# Designing a minibinder for a YkgJ family cysteine cluster protein

The target is a YkgJ family cysteine cluster protein from Desulfarculaceae.

Target sequence: MPPEPMPSGPPWSGPGQWPQANQALLILADNPASSPARALARQLAAARRALAPAMERLCAATCPRCLDPCCVRARLWWGFADLAFLHLAELPLPLSQMAYAPGRACPHLGSHGCRLERPLRPWVCDWHLCPEQKARLAQWGEGERRELADGLERARGLRRKMVEALVEGVG

Starting binder sequence: TEEELAAQAKEALEGLREADDDAEELFENGYFGYEDYDELRDEFKIAIEEMEDILAYVRIEEAAEAA

Backbone model:
């Protein structure tokens, strides 16, 4: 079942589509040809976890009192690369696709921010900073800001390489 | 169709990458404030990665069918 087109909404939202996508990705991720992608996914998981201290520092300062939660941003769901990553890194799988509704708060939003562990979030949720968070980050020392930026770019590069490796392994 | 989706995503990706390069040039030449540029780059990153996601899926489906 192909993913939904980019403007319409979350992929795999129809009956049976989420289990079918996960079954297909499980098979793909277990294939020996996917071994390079699995190694990159493990590195990506570590890189995303390493971002947590800085990102949670920003979230702790903003998310509990946020009047405009970033978790109501349009297009918050797991895409192909997100779900492939979870399989390749052998991370817990969400029970269902995100119930996307514009203007509605994400069901994983808690009183102190997102309830999901960083590697389990859709990728955009793990790197995007809201304007309030960017304003607070600007007050950090230059070394701290550079370290976060470098960590985000490393994670982005690993994600790109992981997907490329997965695609190359299939064909 | 998957073929139409892939073609649209590929065209969009090429356009987004060109726009991203143009925005950087305009910023370096003083046509953007940093905050406006920074927001625009976030939008490009989101859109580019969504297009790459679609293309990766289609390539895997095509390779699976050929096998």
């Amino acid at each position: 079942m192909p993913p939904e087109p980019m403007p319409s909404g979350p992929p795999w939202s129809g009956p049976g589509q989420w289990p079918q996508a996960n079954q297909a990705l499980l098979i793909l991720a277990d294939n020996p040809a996917s071994s390079p992608a699995r190694a990159l996914a493990r590195q990506l998981a570590a890189a995303r976890r390493a971002l947590a201290p800085a990102m949670e520092r920003l979230c702790a300062a903003t998310c509990p009192r946020c009047l405009d939660p970033c978790c109501v941003r349009a297009r918050l769901w797991w895409g192909f690369a997100d779900l492939a990553f979870l399989h390749l890194a052998e991370l817990p799988l969400p029970l269902s696709q995100m119930a996307y509704a514009p203007g509605r708060a994400c069901p994983h939003l808690g009183s102190h921010g997102c309830r999901l562990e960083r590697p389990l979030r859709p990728w955009v949720c793990d790197w995007h900073l809201c304007p309030e968070q960017k304003a607070r980050l600007a007050q950090w020392g230059e070394g701290e800001r550079r370290e976060l930026a470098d960590g985000l770019e490393r994670a982005r590069g690993l994600r790109r390489k992981m997907v490329e490796a997965l695609v190359e392994g299939v064909g | 169709t998957e073929e139409e989706l892939a073609a649209q995503a590929k065209e969009a990706l090429e356009g987004l990458r060109e726009a991203d390069d143009d925005a950087e040039e305009l910023f370096e030449n003083g046509y953007f404030g940093y905050e406006d540029y920074d927001e625009l780059r976030d939008e490009f990153k989101i859109a580019i990665e969504e297009m790459e996601d679609i293309l990766a899926y289609v390539r895997i489906e095509e390779a699976a069918e050929a096998a």

All structures and binding outcomes here are computed predictions, not measurements.

## E49D

The binder's E49, on its second helix, hydrogen-bonds to target W123 and forms a salt bridge with R156. E49D shortens it by one carbon. Of the variant and the starting design, which serves as the baseline, neither is predicted to be the better binder. D49 keeps both interactions, so either acid apparently reaches these partners. The baseline stands.

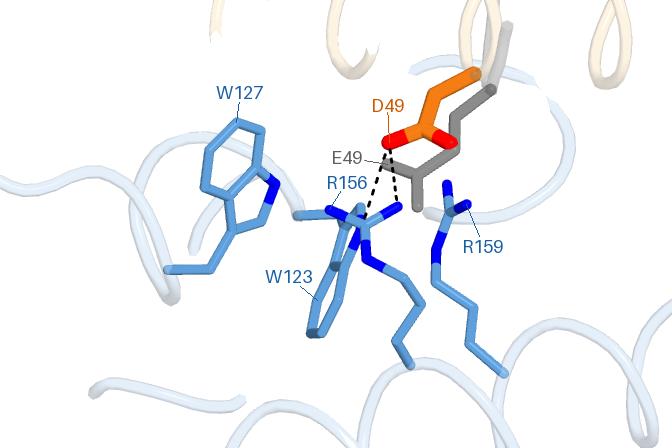
E49D with target W123, W127, R156 and R159; in close-ups the old side chain is gray, the new one orange and target residues blue. Throughout, dashed lines are the polar contacts of just the one model drawn; a bond that most other predictions lack is treated as absent in the text.

## K45Q and I54V

On the second helix, binder K45 lies against target W127 and the like-charged R156, while I54 touches target M6. In silico, the variant's affinity is on par with the baseline. Q45 keeps the packing without the positive charge, and V54 loses M6. The effects may be small or may cancel, and the pair is not kept.

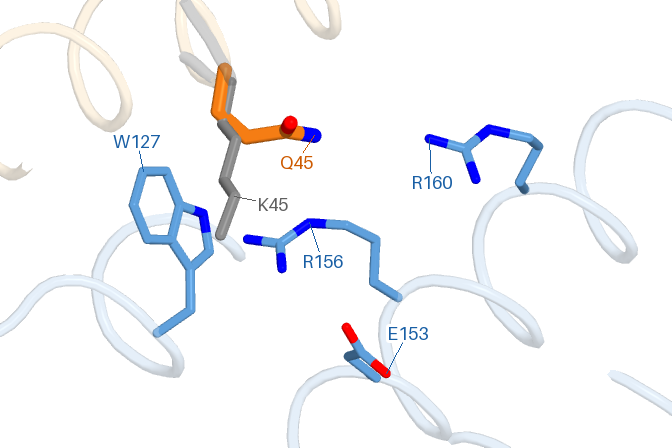
K45Q with target W127, E153, R156 and R160.

## D38S and K45Q

Here K45Q accompanies a replacement of binder D38, a second-helix residue that forms a salt bridge with target K134. The predicted affinity improves. S38 packs against K134 and hydrogen-bonds to it, Q45 stays on target W127 and R156, and binder E49 gains a hydrogen bond to W127. Serine may suit K134 while glutamine relieves repulsion from R156, but their contributions are not separated. Both enter the baseline.

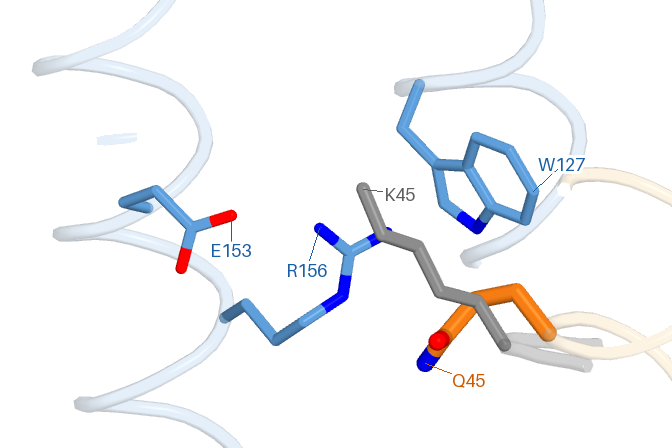
K45Q with target W127, E153 and R156.

## I54V

In this baseline, binder I54 has no lasting contact with the target. I54V, which removes one carbon, is predicted to be neutral for binding. V54 only grazes target M6, suggesting that little depends on this side chain in the present pose. Isoleucine stays.

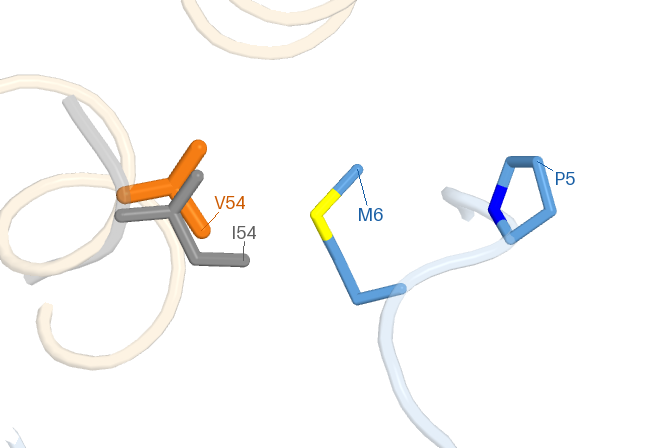
I54V with target P5 and M6.

## E49Q, D53E and E61G

Binder E49 hydrogen-bonds to target W123 and W127 and pairs with R156. Farther along the helix, D53 hydrogen-bonds to the backbone of target F80 and A81, and binder E61 has no steady partner. The prediction is that these replacements may render the binder less potent than the baseline.

The binder shifts. E53 retains the backbone bonds, but Q49 gives up its hydrogen bonds and salt bridge, and binder R17 and E24 approach like charges at target R160 and E153. Losing the acid at 49 is a plausible cause, although glycine may also weaken the helix.

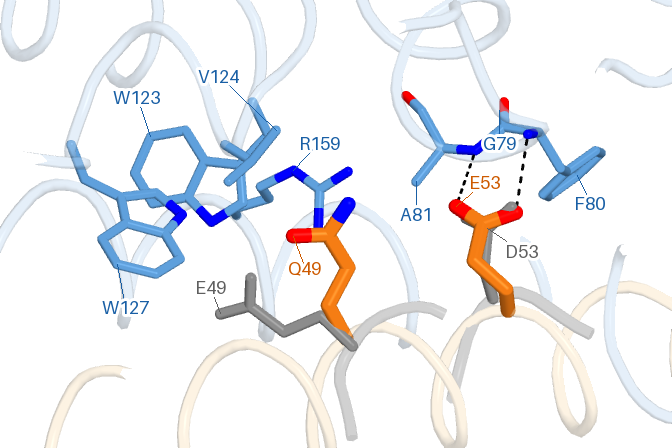
D53E and E49Q with target F80, A81, W123, W127 and R159.

## D42E, E50I and I60A

All three positions lie on the second helix. Binder D42 rests on target W127 and H128 and pairs with K134. Binder E50 has no steady contact, and I60 sits among target L28, F80, L166, V167 and V170. Of the two designs, the baseline is by far the better predicted binder. The variant cannot be placed reliably on the target, so its contacts are unknown. Alanine would leave much of the hydrophobic patch uncovered, but the other replacements may share responsibility.

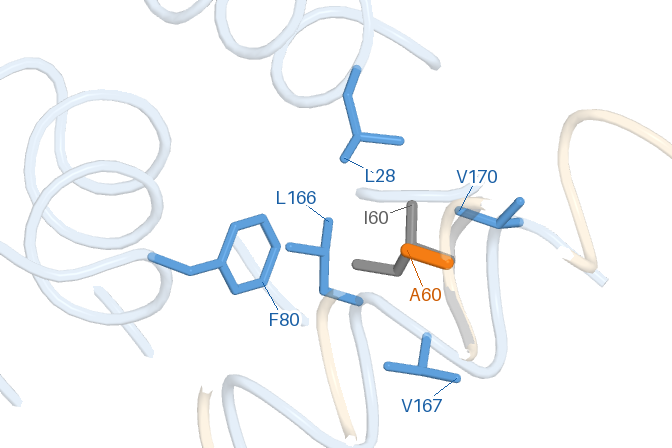
I60A, with the variant laid onto the baseline pose, beside target L28, F80, L166, V167 and V170.

## E39D and Y57R

Toward opposite ends of the binder's second helix, E39 touches target P131 and Y57 lies against target F80. In silico, affinity declines relative to the baseline. D39 forms a salt bridge with target K134, and R57 still meets F80, so the contacts offer no clear explanation. A charged, flexible arginine may be a poorer neighbor for phenylalanine than an aromatic ring is.

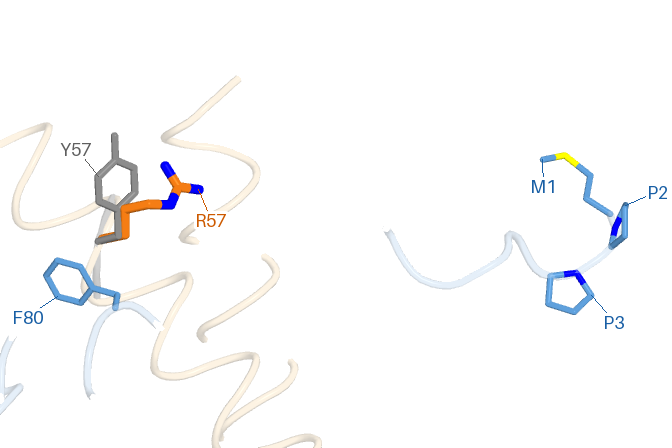
Y57R with target M1, P2, P3 and F80.

## E39Y and D42S

This variant replaces two binder acids: E39, beside target P131, and D42, which contacts target W127, H128 and K134. The computed affinity falls below the baseline's. Y39 merely brushes K134. S42 keeps W127, loses H128 and trades the K134 salt bridge for a hydrogen bond. Removing negative charge near this lysine may cost more than is recovered by a new salt bridge between binder D53 and target R159.

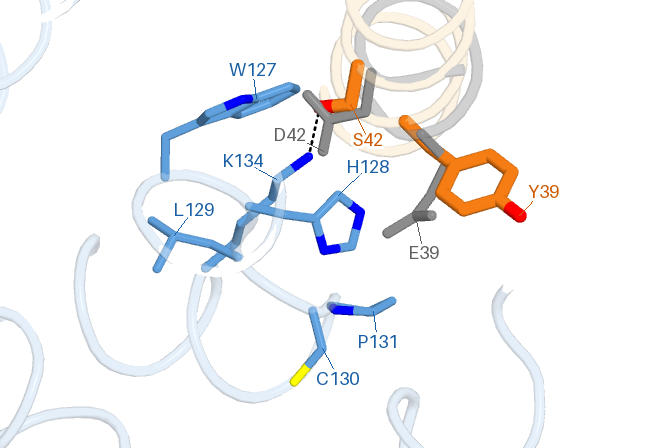
D42S and E39Y with target W127, H128, P131 and K134.

## E61M

Binder E61, near the end of the second helix, makes no sustained contact with the target. E61M is predicted to be highly beneficial for binding. M61 packs against Q20, A21 and A24 on a target helix, and the binder settles into a different pose. Binder L5 now reaches target P11, and D53 gains target W12 and a salt bridge with R159. In exchange, binder I60 leaves target V167 and V170, and binder E49 loses its hydrogen bond to target W127.

The likely reason is that a flexible, nonpolar side chain can cover an alanine-rich surface where burying glutamate would be costly. E61M joins the baseline.

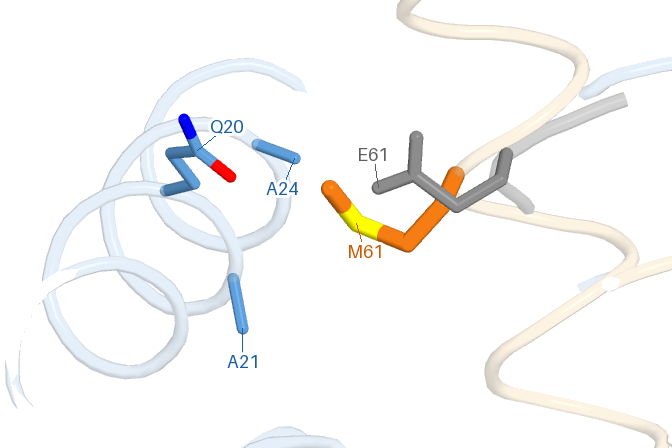
E61M, with the old binder laid onto the new pose, beside target Q20, A21 and A24.

## T1S, N29Q and E49D

Binder T1, at the N terminus, and N29, on the first helix, have no steady target partners, while E49 engages target W123 and R156. By prediction, the replacements together may make the binder more potent. S1 and Q29 remain uninvolved and D49 keeps the same interactions, so the contacts do not explain the gain. E49D alone is neutral in the starting design and cannot be singled out here. All three enter the baseline.

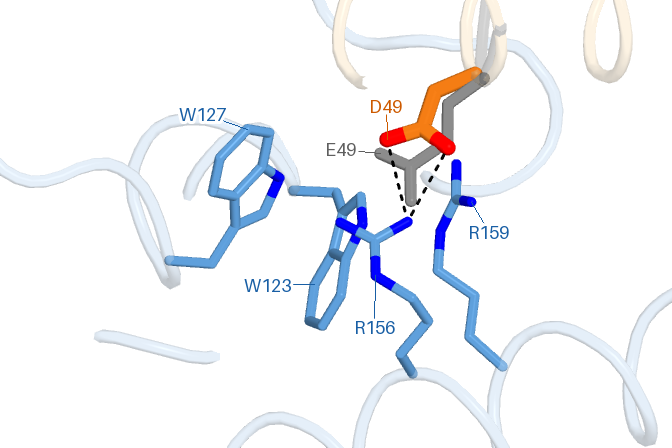
E49D with target W123, W127, R156 and R159.

## E39R, I54V and R59K

Binder I54 now packs against target M6, P11 and W12. On the same helix, E39 skims target P131 and K134, and binder R59 skims target V167. Neither variant nor baseline emerges as the better predicted binder. V54 loses M6 but holds P11 and W12, K59 rests on V167, and R39 only grazes K134. Valine seems to preserve enough of the nonpolar packing. The baseline is unchanged.

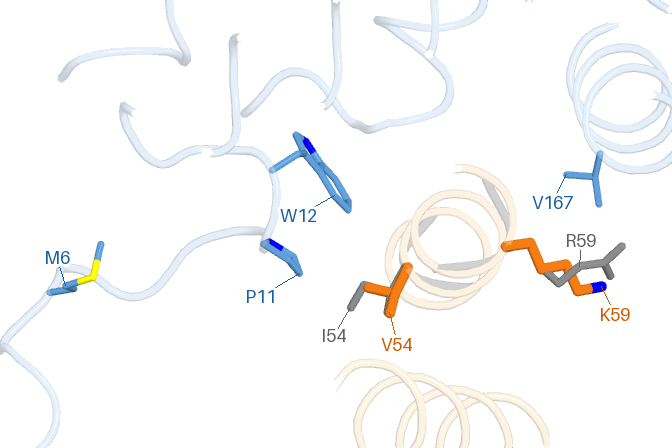
I54V and R59K with target M6, P11, W12 and V167.

## E39R, I46F and I54T

Binder I46, midway along the second helix, lies on target V124 and W127. Binder E39 is peripheral, and I54 covers target M6, P11 and W12. The variant's modelled affinity drops relative to the baseline.

R39 remains marginal and F46 adds target H128, but the pose moves, T54 disengages and binder D49 loses its salt bridge with target R156. The bulky ring may displace the helix, or polar threonine may be unsuited to a surface that accepts the similarly shaped valine.

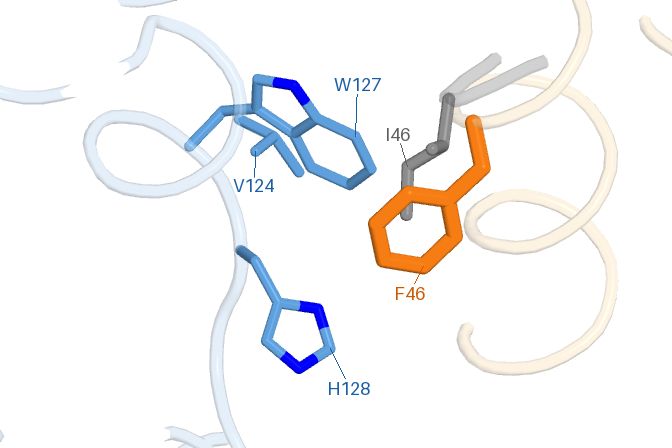
I46F with target V124, W127 and H128.

## D42V and I60M

Binder D42 pairs with target K134 while lying on W127 and H128, and binder I60 fits against target L28, F80 and L166. The predicted affinity declines sharply. V42 keeps the packing but cannot form the salt bridge. M60 adds target V167 and V170, yet the binder shifts, losing contacts with target P11 and W12. Either the missing charge or the longer side chain could be responsible, and wider contact at one position evidently need not help the whole interface.

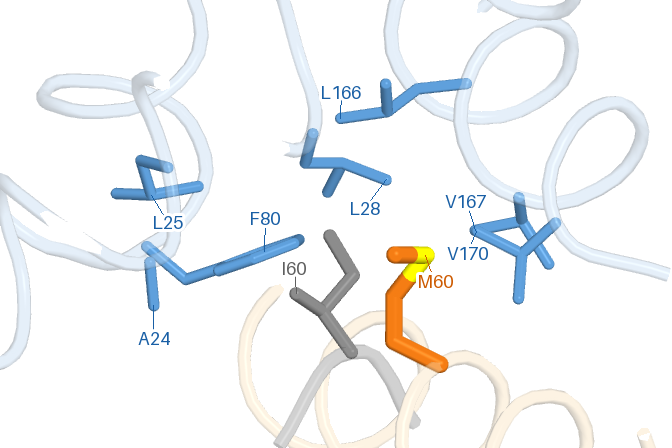
I60M with target L28, F80, L166, V167 and V170.

## E39R, I54V and I60V

This variant reverses the charge of the binder's peripheral E39 and trims two isoleucines: I54, on target M6, P11 and W12, and I60, on target L28, F80 and L166. The combination is expected to be neutral for binding. V54 keeps P11 and W12, V60 keeps L28 and F80, and R39 hardly meets the target. The contacts with M6 and L166 appear dispensable while the neighboring packing survives. The baseline is retained.

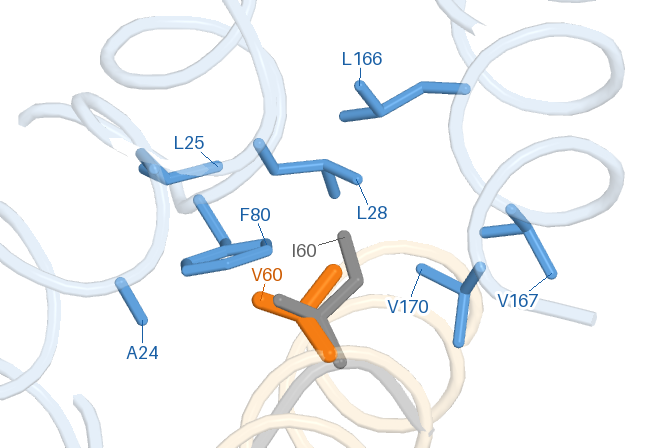
I60V with target A24, L25, L28, F80 and L166.

## A64M

Binder A64, a helical turn beyond M61, lightly touches target A24. In the prediction, A64M may leave the binder far less potent than the baseline. M64 only brushes target V170, and the pose changes. Binder M51 and I60 gain target M6 and V170 respectively, but binder L5 loses target P11, and D53 loses target W12 and R159. The baseline pose probably has too little room for a long side chain here.

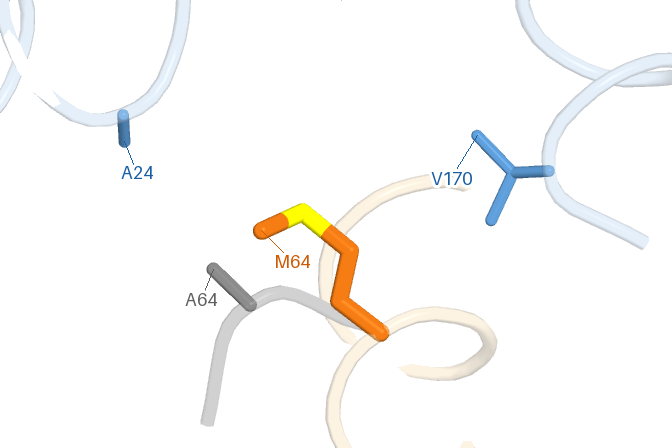
A64M with target A24 and V170.

## D42K, E43K and I54T

Binder D42 forms the salt bridge with target K134, its neighbor E43 has no stable contact, and I54 lies on target M6, P11 and W12. Between baseline and variant, the prediction strongly favors the baseline. K42 still packs against target W127 and H128 but lacks the salt bridge, and neither K43 nor T54 finds a steady partner. Other binder contacts with target P11 and W12 also disappear. Charge reversal near K134 and lost nonpolar packing at 54 are both plausible causes.

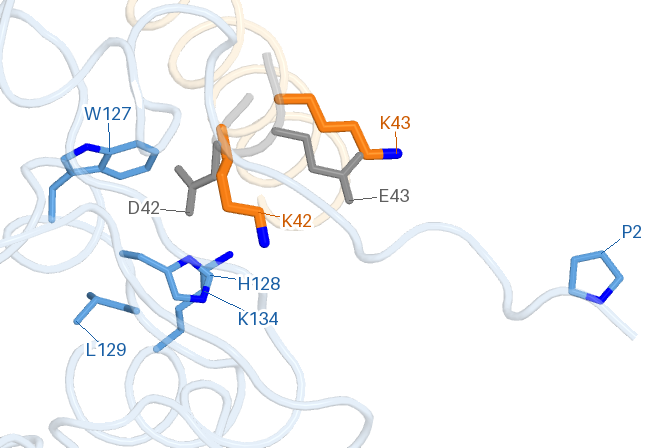
D42K and E43K with target W127, H128, L129 and K134.

## L16E, D53R and A56R

Binder L16, on the first helix, touches target P3. Binder D53 nestles against target W12, G79 and F80, hydrogen-bonds to the F80 and A81 backbone, and pairs with R159. Nearby, binder A56 grazes target F80, V163 and V167. In silico, affinity falls far below the baseline's.

No dependable pose emerges. Arginine at 53 could not accept hydrogen bonds from backbone amides as aspartate does, and would likely repel R159. Added bulk at 56 and charge at 16 may also contribute.

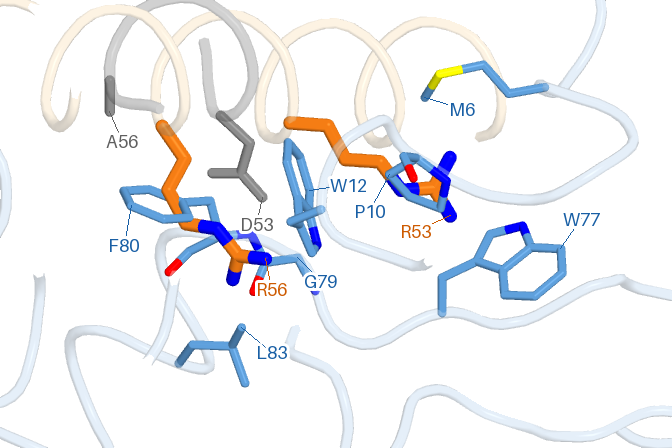
D53R and A56R, with the variant laid onto the baseline pose, beside target W12, W77, G79, F80 and L83.

## A47Y, Y57M and I60M

On the binder's second helix, A47 touches target P3, Y57 spans target P11, W12 and F80, and I60 meets target L28, F80 and L166. The computed affinity declines steeply. In a shifted pose, Y47 has no steady partner, M57 keeps only F80, and M60 exchanges L166 for target V167 and V170. Binder D49 also loses its salt bridge with target R156. As in the other I60M variant, contacts with the target's N-terminal loop are lost, a likely cost that cannot be assigned to one replacement.

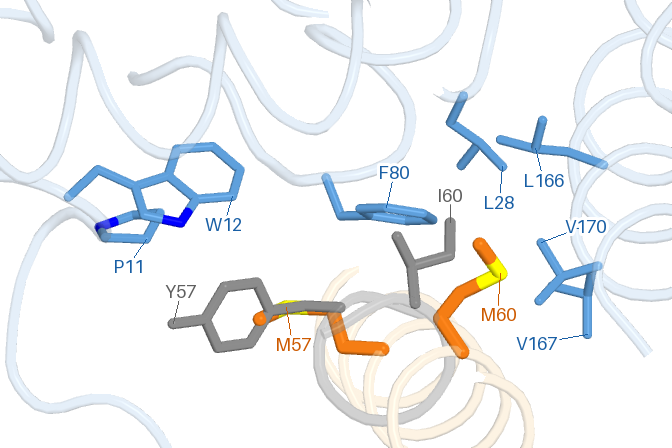
I60M and Y57M with target P11, W12, L28, F80, L166, V167 and V170.

## Y57L

This replacement removes the binder's aromatic ring from among target P11, W12 and F80. Y57L is predicted to be highly detrimental to binding. L57 retains only F80, while binder L5 loses target P11 and D53 loses target W12 and G79. Hydrophobicity alone appears insufficient: the reach and flat face of tyrosine probably help hold the target's loop against the binder.

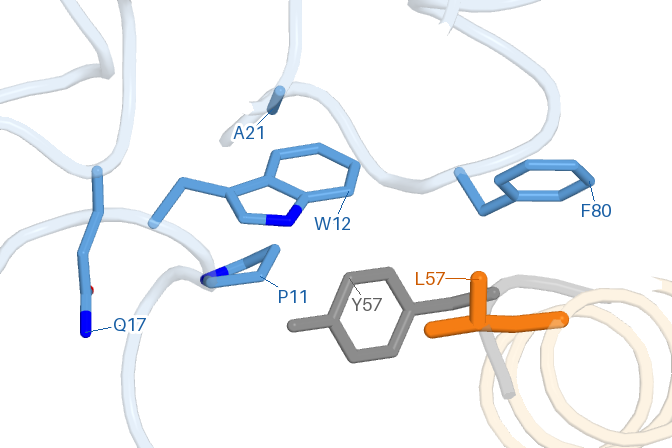
Y57L with target P11, W12, Q17, A21 and F80.

## The resulting design

The best design carries T1S, N29Q, D38S, K45Q, E49D and E61M. It is predicted to bind far better than the starting design, with a confidently modelled interface.

Final binder sequence: SEEELAAQAKEALEGLREADDDAEELFEQGYFGYEDYSELRDEFQIAIDEMEDILAYVRIMEAAEAA

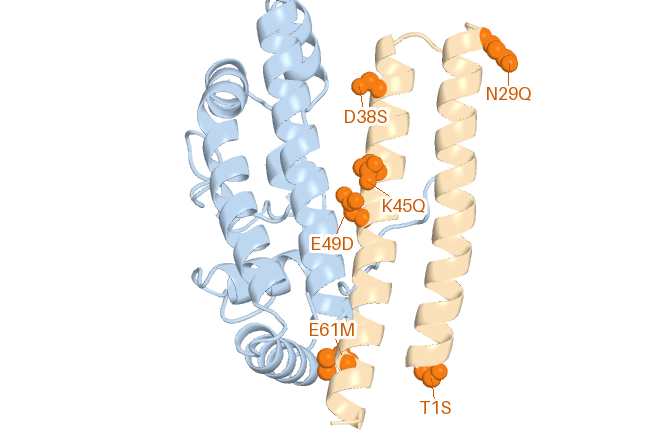
The whole final complex, with the target pale blue, the binder pale orange and side chains that differ from the start as orange spheres.

## What this target wants from a binder

The predictions favor a binder whose second helix offers acids to the target's basic residues. D42 pairs with target K134, aspartate or glutamate at 49 engages target W123 and R156, and D53 meets target R159 and the backbone of F80 and A81. Every variant that removes one of these charges fares worse, though always alongside other replacements. Neutral, polar S38 and Q45 are favored as a pair, and I46 supplies nonpolar packing against target V124 and W127.

Farther along the helix, the predictions favor hydrophobic side chains of the appropriate size. The clearest evidence supports methionine at 61, against target Q20, A21 and A24, and tyrosine at 57, across target P11, W12 and F80. Isoleucine or valine serves at 54 and 60, and alanine is preferred to methionine at 64. From the first helix, binder L5 and L16 add contacts with target P11 and P3.

The predictions argue against leucine at 57 and bulk at 64. Less directly, they disfavor threonine at 54, alanine or methionine at 60, large rings at 46 and 47, and positive charge at 42, 53 or 57. Above all, they favor keeping the binder against target P11 and W12, since new contacts elsewhere repeatedly fail to make up for a loosened hold on that loop.